The target was a bacterial DUF1579 domain-containing protein.

Target sequence: MMKPRFFLSSIVILALAQLALAQEPGKMPKPGPEHKKLDYFVGKWTGSADMKGSPYGPAGTYSSTDDCQWFAGGFSVVCHSDGKGPMGPMKGLGIISYDPEEKTYSYYGIDNMGMAELAKGTVEGDTWSFTSESKMGGKEVKSRYSMKELSPTSYGFKWEVQGEDGSWSTLMEGKESKLGAKTGGKAEPGEAKTK

Starting nanobody, numbered sequentially along its chain: EVQLVESGGGLVQPGGSLRLSCAASGFTISSSSIIGWVRRAPGKGEELVAYINLGEGSTWYADSVKGRFTISADISKNTAYLQMNSLRVEDTAVYYCARASRSFFGVPLLLYWGQGTLVTVSS

A model of the two together, with the target as the first chain:
């Protein structure tokens, strides 16, 4: 005796719904909430940090200026950076993006020394974390950058490297502050902004 | 593939000299590069020995080697060098060539190392 209903209809309806969503031609994808969280980084920033002496570099004070702007479409933020420390100045270009399928942020950075870096990241509340790996002397070395939003115009950060025993050591620690933070509340759209 | 290959290590008596070479392949040492040397002595951790900033033409040396070691690079040969003079027993170590790469905040750090070459200073 046949049971000719119900289960087949449910499967077909679900499959058609999935196909209809996948087959909306002509719709441009729009930035989602996770892309929009990148707005935090948009603006001009100054940073300062202390670095501990290590095999990776001498101890000293580092400083930077960072100019971050939305890229067309609102999916990625592009930053131009000028850094300076004991080993000298460095110019960088970084791209911060989000992949909704993998649910991860990414950072792709290049510099004036011909190198590139890729890091993967997450945000939870006010805390961002990016990790990367590189091979050094035949060993994988993990690093992570954590950033804690302190206010809309400032964040603290640290850079950590994983030792062979799996423990994390902080090699650099500092803060970033947005330029113009001392002007009080946000200025009206004025001549200074339009210049 | 990107590689840094060190050579020129060996056995030398105290007061002697060696010249280490670091041949780069898979990337170009350029006038904006920062190249350094790191050493690991037996039973000790890694120590930054020297670096050169080719853009500024500036150098840095650890106090333990200052006045005895000289770092240089020849861009046309894609090679960096460490001239080690007046060698001491405490200079015995594996020496790694390193290049700077960019961290997330645009800070140059010597994160990429070669495989190393052994220098033994012994009478």
């Amino acid at each position: 005796m046949m049971k000719p209903r119900f289960f087949l209809s449910s499967i077909v309806i679900l499959a058609l719904a999935q196909l209809a969503l996948a087959q909306e031609p002509g719709k441009m994808p729009k930035p989602g909430p996770e892309h929009k969280k990148l707005d935090y980084f948009v603006g001009k920033w100054t940073g300062s940090a202390d670095m501990k002496g290590s095999p990776y570099g001498p101890a000293g004070t580092y400083s930077s200026t960072d100019d971050c702007q939305w890229f067309a479409g609102g999916f990625s933020v592009v930053c131009h950076s000028d850094g300076k420390g004991p080993m000298g100045p460095m110019k960088g270009l970084g791209i911060i993006s989000y992949d909704p399928e993998e649910k991860t942020y990414s950072y792709y950075g290049i510099d004036n020394m011909g190198m590139a870096e890729l890091a993967k990241g997450t945000v939870e509340g006010d805390t961002w974390s990016f990790t990367s790996e590189s091979k050094m002397g035949g060993k994988e070395v993990k690093s992570r950058y954590s950033m804690k939003e302190l206010s809309p115009t400032s964040y603290g950060f640290k850079w950590e490297v994983q030792g062979e025993d799996g423990s994390w050591s902080t090699l650099m620690e500092g803060k970033e502050s947005k330029l113009g933070a001392k002007t009080g509340g946000k200025a009206e759209p004025g001549e200074a902004k339009t210049k | 593939e990107v590689q840094l290959v060190e050579s020129g290590g060996g056995l030398v008596q105290p007061g002697g000299s060696l010249r280490l070479s670091c041949a780069a392949s898979g990337f170009t040492i350029s006038s904006s590069s920062i190249i350094g040397w790191v050493r690991r002595a037996p039973g000790k951790g890694e120590e930054l020995v020297a670096y050169i900033n080719l853009g500024e033409g500036s150098t840095w040396y650890a106090d333990s080697v200052k006045g005895r070691f000289t770092i240089s690079a020849d861009i046309s040969k894609n090679t960096a060098y460490l001239q080690m003079n007046s060698l001491r027993v405490e200079d015995t170590a594996v020496y790694y060539c390193a290049r700077a790469s960019r961290s997330f905040f645009g800070v140059p750090l010597l994160l990429y190392w070669g495989q190393g070459t052994l220098v033994t200073v012994s009478s």

All structures and changes in binding were predicted by computation rather than measured.

## Trial 1: positions 102, 105 and 108

The predicted effect of the binder edits p.Arg102Phe, p.Phe105Leu and p.Pro108Ile, all in CDR3, was neutral. Phe102 kept arginine's packing against target Met90, Gly92 and Asp111 but lost its hydrogen bond to Tyr107. Leu105 added target Tyr145 and Ile108 added target Met87, perhaps compensating. The starting design remained the reference, the best design so far.

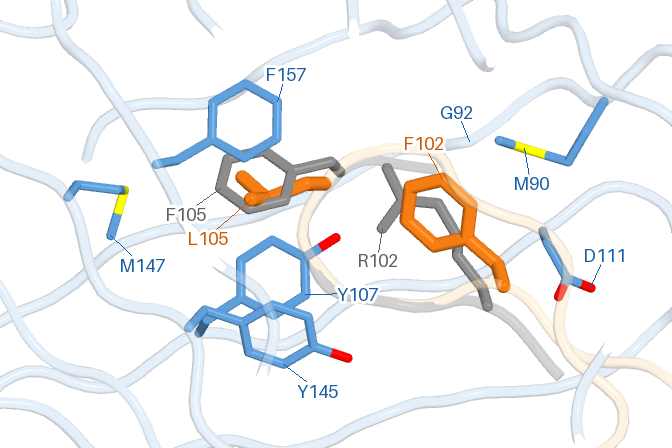
The edits p.Arg102Phe and p.Phe105Leu (old side chains gray, new orange) near target Met90, Tyr107 and Tyr145 (blue). Only one of the repeated predictions is pictured each time, with dashes for its possible hydrogen bonds; a bond that most other predictions lack is treated as absent in the text.

## Trial 2: positions 34 and 111

The complex bearing p.Ile34Gln and p.Leu111His was predicted to be about as tight as the reference. In CDR1, Gln34 gave up target Met113 and hydrogen-bonded to the Met87 backbone. His111 left target Tyr56 and Trp159 for Met136 and a backbone bond with Gly137, an apparently even exchange.

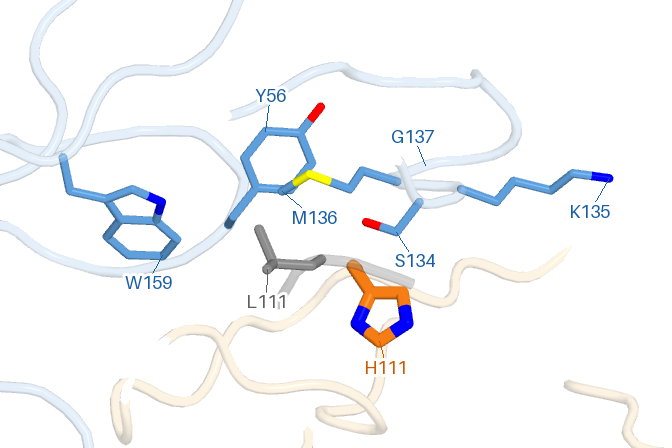
The edit p.Leu111His with target Tyr56, Met136, Gly137 and Trp159.

## Trial 3: positions 101 and 103

For modelled binding, p.Ser101Pro with p.Ser103Arg was detrimental. Pro101 still touched target Met115, while Arg103 traded target Tyr145 for Trp159 and a salt bridge with Glu117. These contacts did not explain the loss, though proline's rigidity or the cost of burying a charge might.

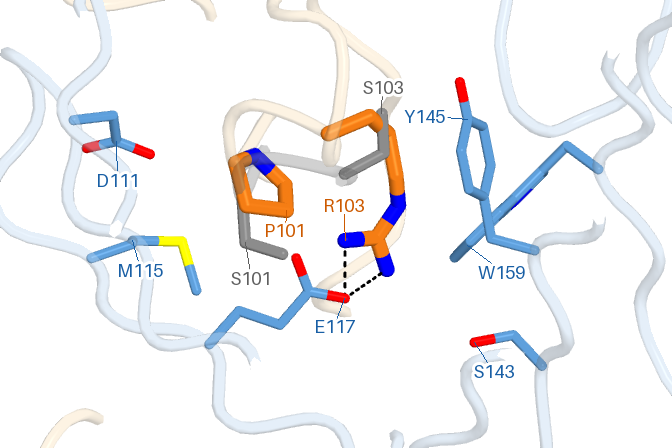
The edits p.Ser103Arg and p.Ser101Pro with target Met115, Glu117 and Trp159.

## Trial 4: positions 100 and 110

With p.Ala100Val and p.Leu110Trp, predicted binding deteriorated sharply. Val100 reached beyond target Met113 to Met87 and Met90. Trp110 still hydrogen-bonded to target Tyr56, but leucine's backbone-to-backbone pairing was gone, and binder Leu111 lost target Tyr56 and Trp159. The added bulk may have displaced the loop.

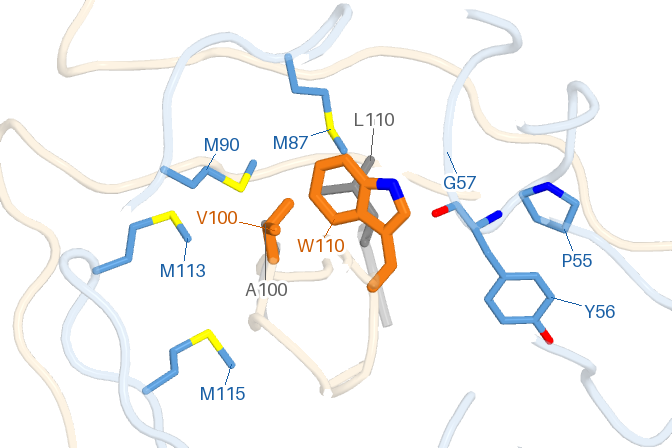
The edits p.Leu110Trp and p.Ala100Val beside target Tyr56, Met87 and Met113.

## Trial 5: positions 100 and 101

Given p.Ala100Ile and p.Ser101Phe, affinity was expected to decrease. Ile100 touched only target Met113, as alanine had, and Phe101 extended from target Met115 to Glu117 and Ser134. Binder Arg102, however, lost its backbone hydrogen bond to target Asp111, suggesting that its larger neighbours shifted the main chain.

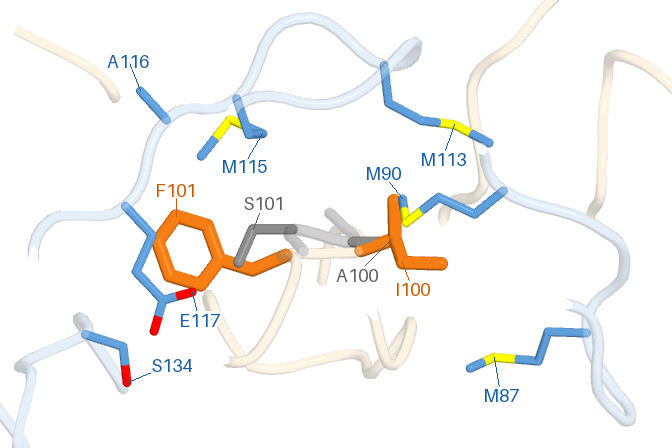
The edits p.Ser101Phe and p.Ala100Ile with target Met113, Met115 and Glu117.

## Trial 6: positions 99 and 104

The computed effect of p.Arg99Glu and p.Phe104Trp on binding was neutral. Glu99 surrendered arginine's contact with target Met115 and its bond to the Met113 backbone, though new hydrogen bonds appeared elsewhere. Trp104 met the same target residues as phenylalanine (Tyr107, Phe130, Tyr145 and Met147), so this largely aromatic pocket seemed to accept a bigger ring.

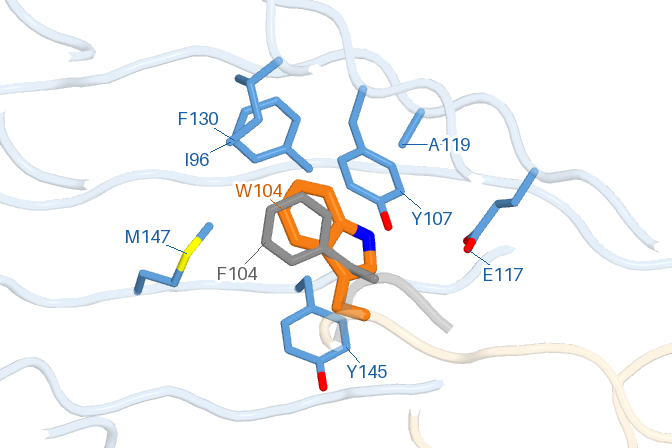
The edit p.Phe104Trp among target Tyr107, Phe130, Tyr145 and Met147.

## Trial 7: positions 105 and 110

The complex bearing p.Phe105Val and p.Leu110Trp was predicted to be far looser than the reference. Val105 lost phenylalanine's packing against target Met147 and Phe157, and Trp110 made no hydrogen bond to target Tyr56. A second large loss with Trp110 cast suspicion on it, without isolating it.

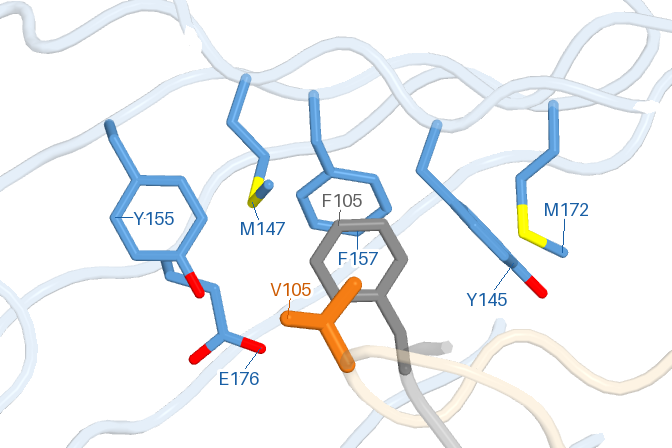
The edit p.Phe105Val near target Met147, Phe157 and Glu176.

## Trial 8: positions 103, 104 and 105

As far as predicted binding went, p.Ser103Thr, p.Phe104Pro and p.Phe105Pro were neutral. The phenylalanines' contacts with target Tyr107, Phe130, Met147 and Phe157 disappeared, but all three new residues met target Trp159 and both prolines lay against Tyr145. The loop tip apparently had another hydrophobic surface available.

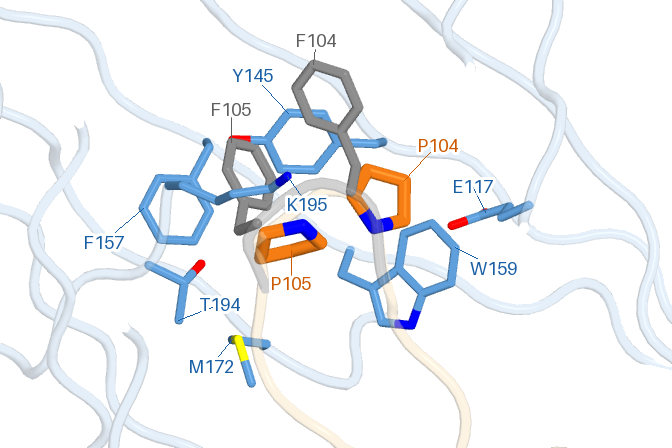
The edits p.Phe105Pro and p.Phe104Pro with target Tyr145, Trp159 and Met172.

## Trial 9: positions 32 and 101

With p.Ser32Asn and p.Ser101Phe, predicted binding improved, and this design became the reference. In CDR1, Asn32 kept serine's bond to the backbone of target Asn112 and added packing against Met113. Phe101 stayed on target Met115, and binder Gly114 gained a backbone bond with target Gly137. The contrast with trial 5 suggested that Ile100 had hurt there, that Asn32 helped here, or both.

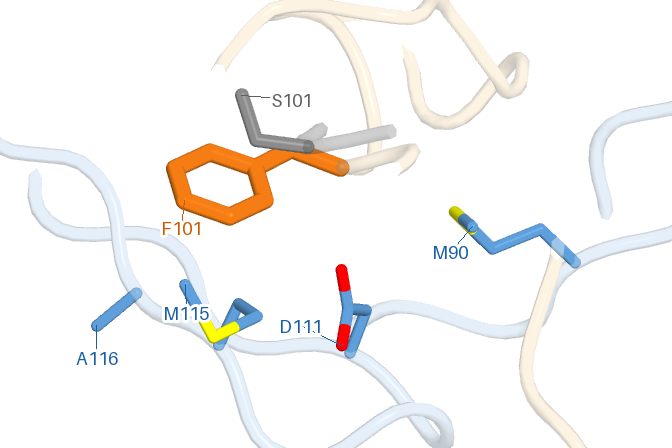
The edit p.Ser101Phe beside target Asp111, Met115 and Ala116.

## Trial 10: positions 103, 104 and 107

Given p.Ser103Thr, p.Phe104Met and p.Val107Pro, affinity was expected to increase, and all three passed into the reference. Where serine had only grazed the target, Thr103 rested against its Trp159. Met104 retained the aromatic pocket and bonded through its backbone to target Glu117. Pro107 kept target Tyr62 and exchanged Gly83 for Met51 and Met172, plausible partners for a nonpolar ring. Binder Arg102 also gained a salt bridge with target Asp66.

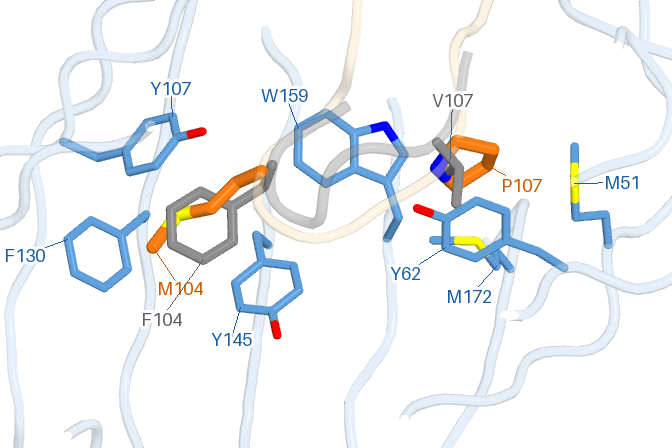
The edits p.Phe104Met and p.Val107Pro with target Met51, Tyr62, Phe130 and Met172.

## Trial 11: positions 32, 101 and 104

The predicted effect of the reversions p.Asn32Ser, p.Phe101Ser and p.Met104Phe was neutral. The serines packed less extensively but held target Asn112 and Met115, respectively, and Phe104 refilled the aromatic pocket. Only Thr103 and Pro107 distinguished this binder from the start, so that pair seemed sufficient to sustain the gain.

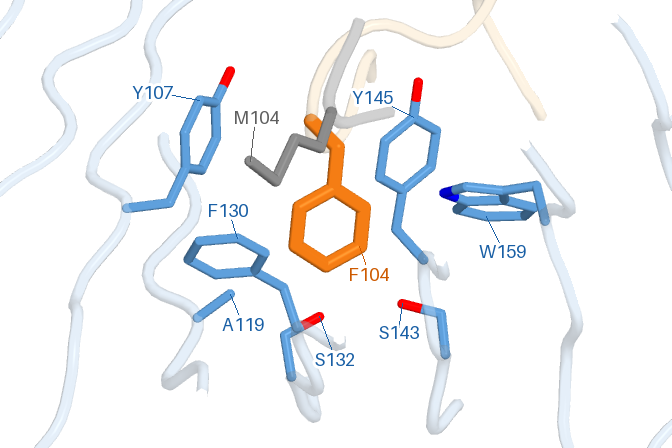
The edit p.Met104Phe among target Tyr107, Ala119, Phe130 and Tyr145.

## Trial 12: positions 34 and 105

The complex bearing p.Ile34Val and p.Phe105Pro was modelled as looser than the reference. Val34 preserved contact with target Met87 and Met113. Binder Phe105 had by now settled against target Phe41, Cys79, Ile96 and Tyr145, of which proline kept only the last. Binder Met104 also lost its bond to target Glu117. Proline, tolerated in trial 8, perhaps suited these neighbours less well.

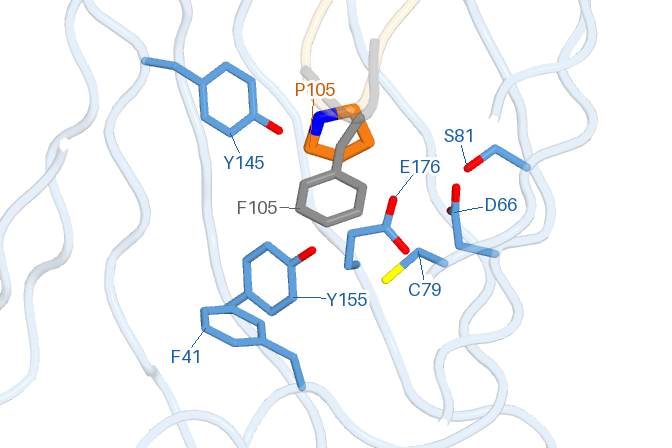
The edit p.Phe105Pro near target Phe41, Cys79 and Tyr145.

## Trial 13: positions 30 and 105

For computed binding, p.Ser30Arg with p.Phe105Ala was neutral. Neither residue at binder position 30 engaged the target consistently. Ala105 lost most of phenylalanine's partners but kept target Tyr145 and found Trp159, suggesting that a large ring was dispensable here.

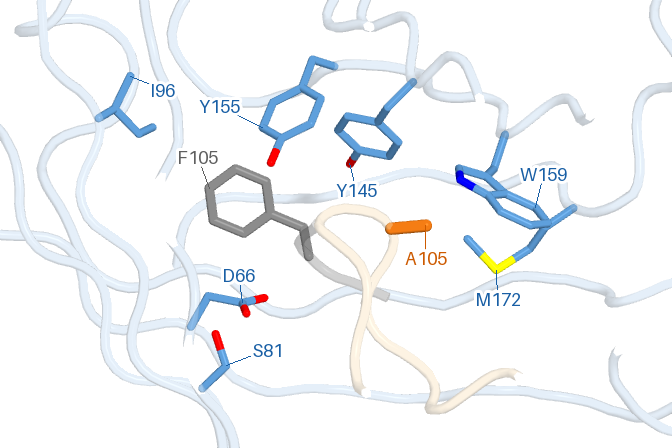
The edit p.Phe105Ala with target Ile96, Tyr145 and Trp159.

## Trial 14: positions 99, 105 and 111

With p.Arg99Ser, p.Phe105Val and p.Leu111Tyr, predicted binding deteriorated greatly. Ser99 lost arginine's bonds to the target backbone at Met113 and Gly114. Val105 left target Phe41, Cys79 and Ile96 for Phe157. Tyr111 bonded to target Ser143 but gave up Tyr56, Trp159 and the backbone bond to Ser134. Each position had tolerated other edits, so the cause remained unresolved.

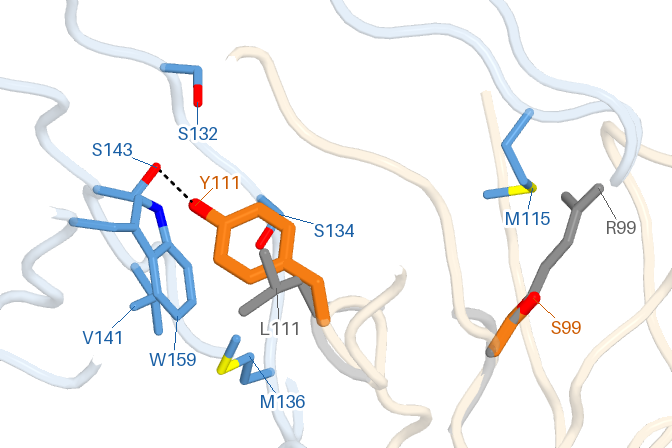
The edits p.Leu111Tyr and p.Arg99Ser with target Met115, Ser134 and Ser143.

## Trial 15: positions 51, 101 and 111

Given p.Tyr51Trp, p.Phe101Arg and p.Leu111Arg, affinity was expected to stay put. In CDR2, Trp51 replaced a hydrogen bond to target Pro86 with packing. Both new arginines formed salt bridges with target Glu117, while binder Arg102 lost its bridge to target Asp66. That loss, and the cost of stripping water from charges, may have cancelled the gains.

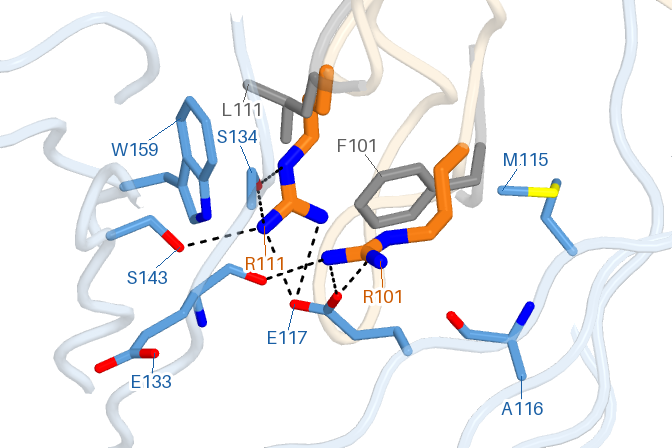
The edits p.Leu111Arg and p.Phe101Arg around target Glu117, Glu133 and Ser134.

## Trial 16: positions 101 and 109

The predicted effect of p.Phe101Ala and p.Leu109Met on binding was positive, and both entered the reference. Ala101 released target Glu117 but kept Met115. Binder Leu109 had touched only target Tyr56, whereas Met109 also reached target Met51 and Trp159. Its longer, flexible chain plausibly fitted this hydrophobic cluster better, although neither edit was tested alone.

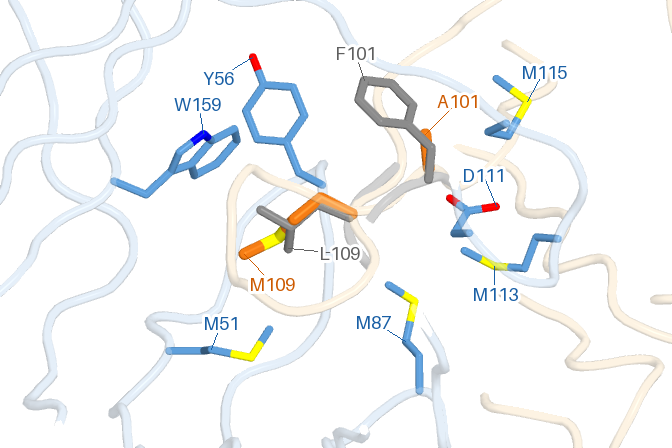
The edits p.Leu109Met and p.Phe101Ala with target Met51, Tyr56, Met115 and Trp159.

## Trial 17: positions 56 and 110

The complex bearing p.Glu56Val and p.Leu110Ile was predicted to be much looser than the reference. Previously, Glu56 in CDR2 had rested on target Pro89, and binder Leu110 had paired backbones with target Tyr56. The variant could not be placed reliably on the target, leaving no new contacts to explain the result.

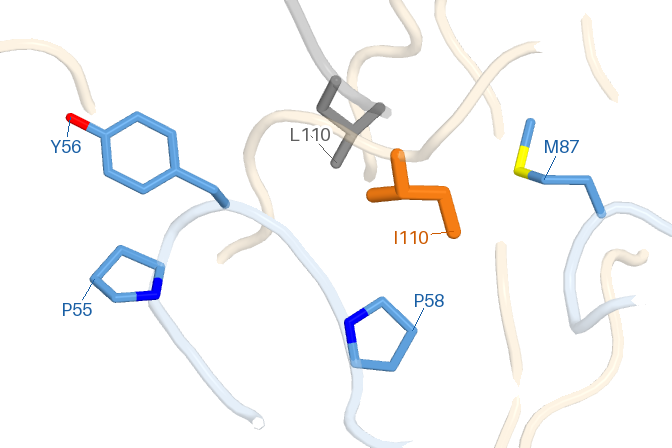
The edit p.Leu110Ile with target Pro55, Tyr56, Pro58 and Met87.

## Trial 18: positions 101, 105 and 107

For modelled binding, p.Ala101Tyr, p.Phe105Leu and p.Pro107Val together were detrimental. Tyr101 added a bond to the backbone of target Ala116, and Leu105 moved from target Cys79, Ile96 and Tyr107 to Phe157, Trp159 and Met172. Val107 lost target Met51 and Met172. Binder Arg102 and Gly106 also lost polar links to target Asp66 and Tyr62, respectively, consistent with proline having organised the loop.

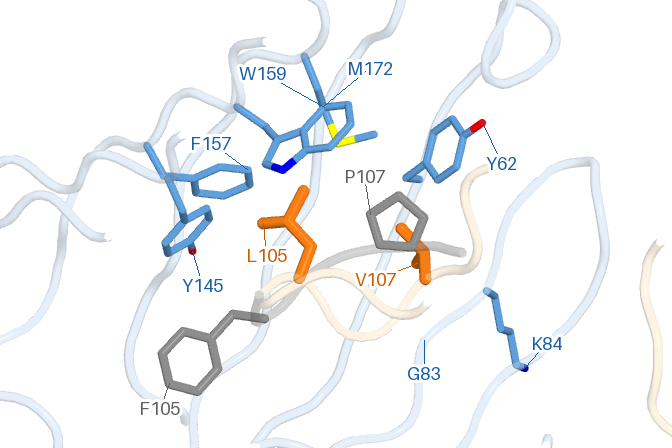
The edits p.Phe105Leu and p.Pro107Val near target Tyr62, Phe157 and Met172.

## What the predictions favored

The best design came from trial 16, with a confidently modelled interface and far better predicted binding than the start. It carried p.Ser32Asn, p.Ser101Ala, p.Ser103Thr, p.Phe104Met, p.Val107Pro and p.Leu109Met.

Final sequence: EVQLVESGGGLVQPGGSLRLSCAASGFTISSNSIIGWVRRAPGKGEELVAYINLGEGSTWYADSVKGRFTISADISKNTAYLQMNSLRVEDTAVYYCARAARTMFGPPMLLYWGQGTLVTVSS

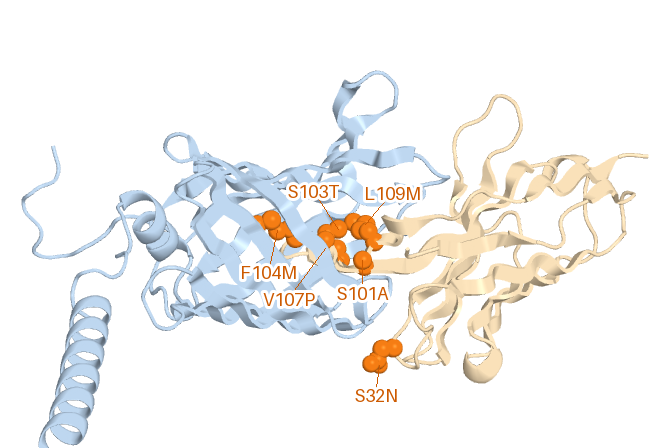
The final complex, with the target pale blue, the binder pale orange and side chains differing from the start as orange spheres.

The predictions favored a largely hydrophobic CDR3 fitted to the target's methionines and aromatic rings. The best support was for binder Thr103 and Pro107 together, compact residues lying against target Trp159, Met51, Tyr62 and Met172. Methionine or an aromatic ring suited binder position 104, and flexible Met109 was favored alongside small Ala101. Binder Arg102 supplied a salt bridge to target Asp66 and binder Leu110 a backbone bond to target Tyr56, while CDR1, CDR2 and the framework held the target's loops.

The changes to avoid, all seen only in combination, were replacing binder Leu110, putting a larger branched residue at position 100 and placing valine at 105. Extra arginines aimed at target Glu117 brought no predicted benefit. Close nonpolar fit with the backbone hydrogen bonds intact generally fared better than added bulk or charge.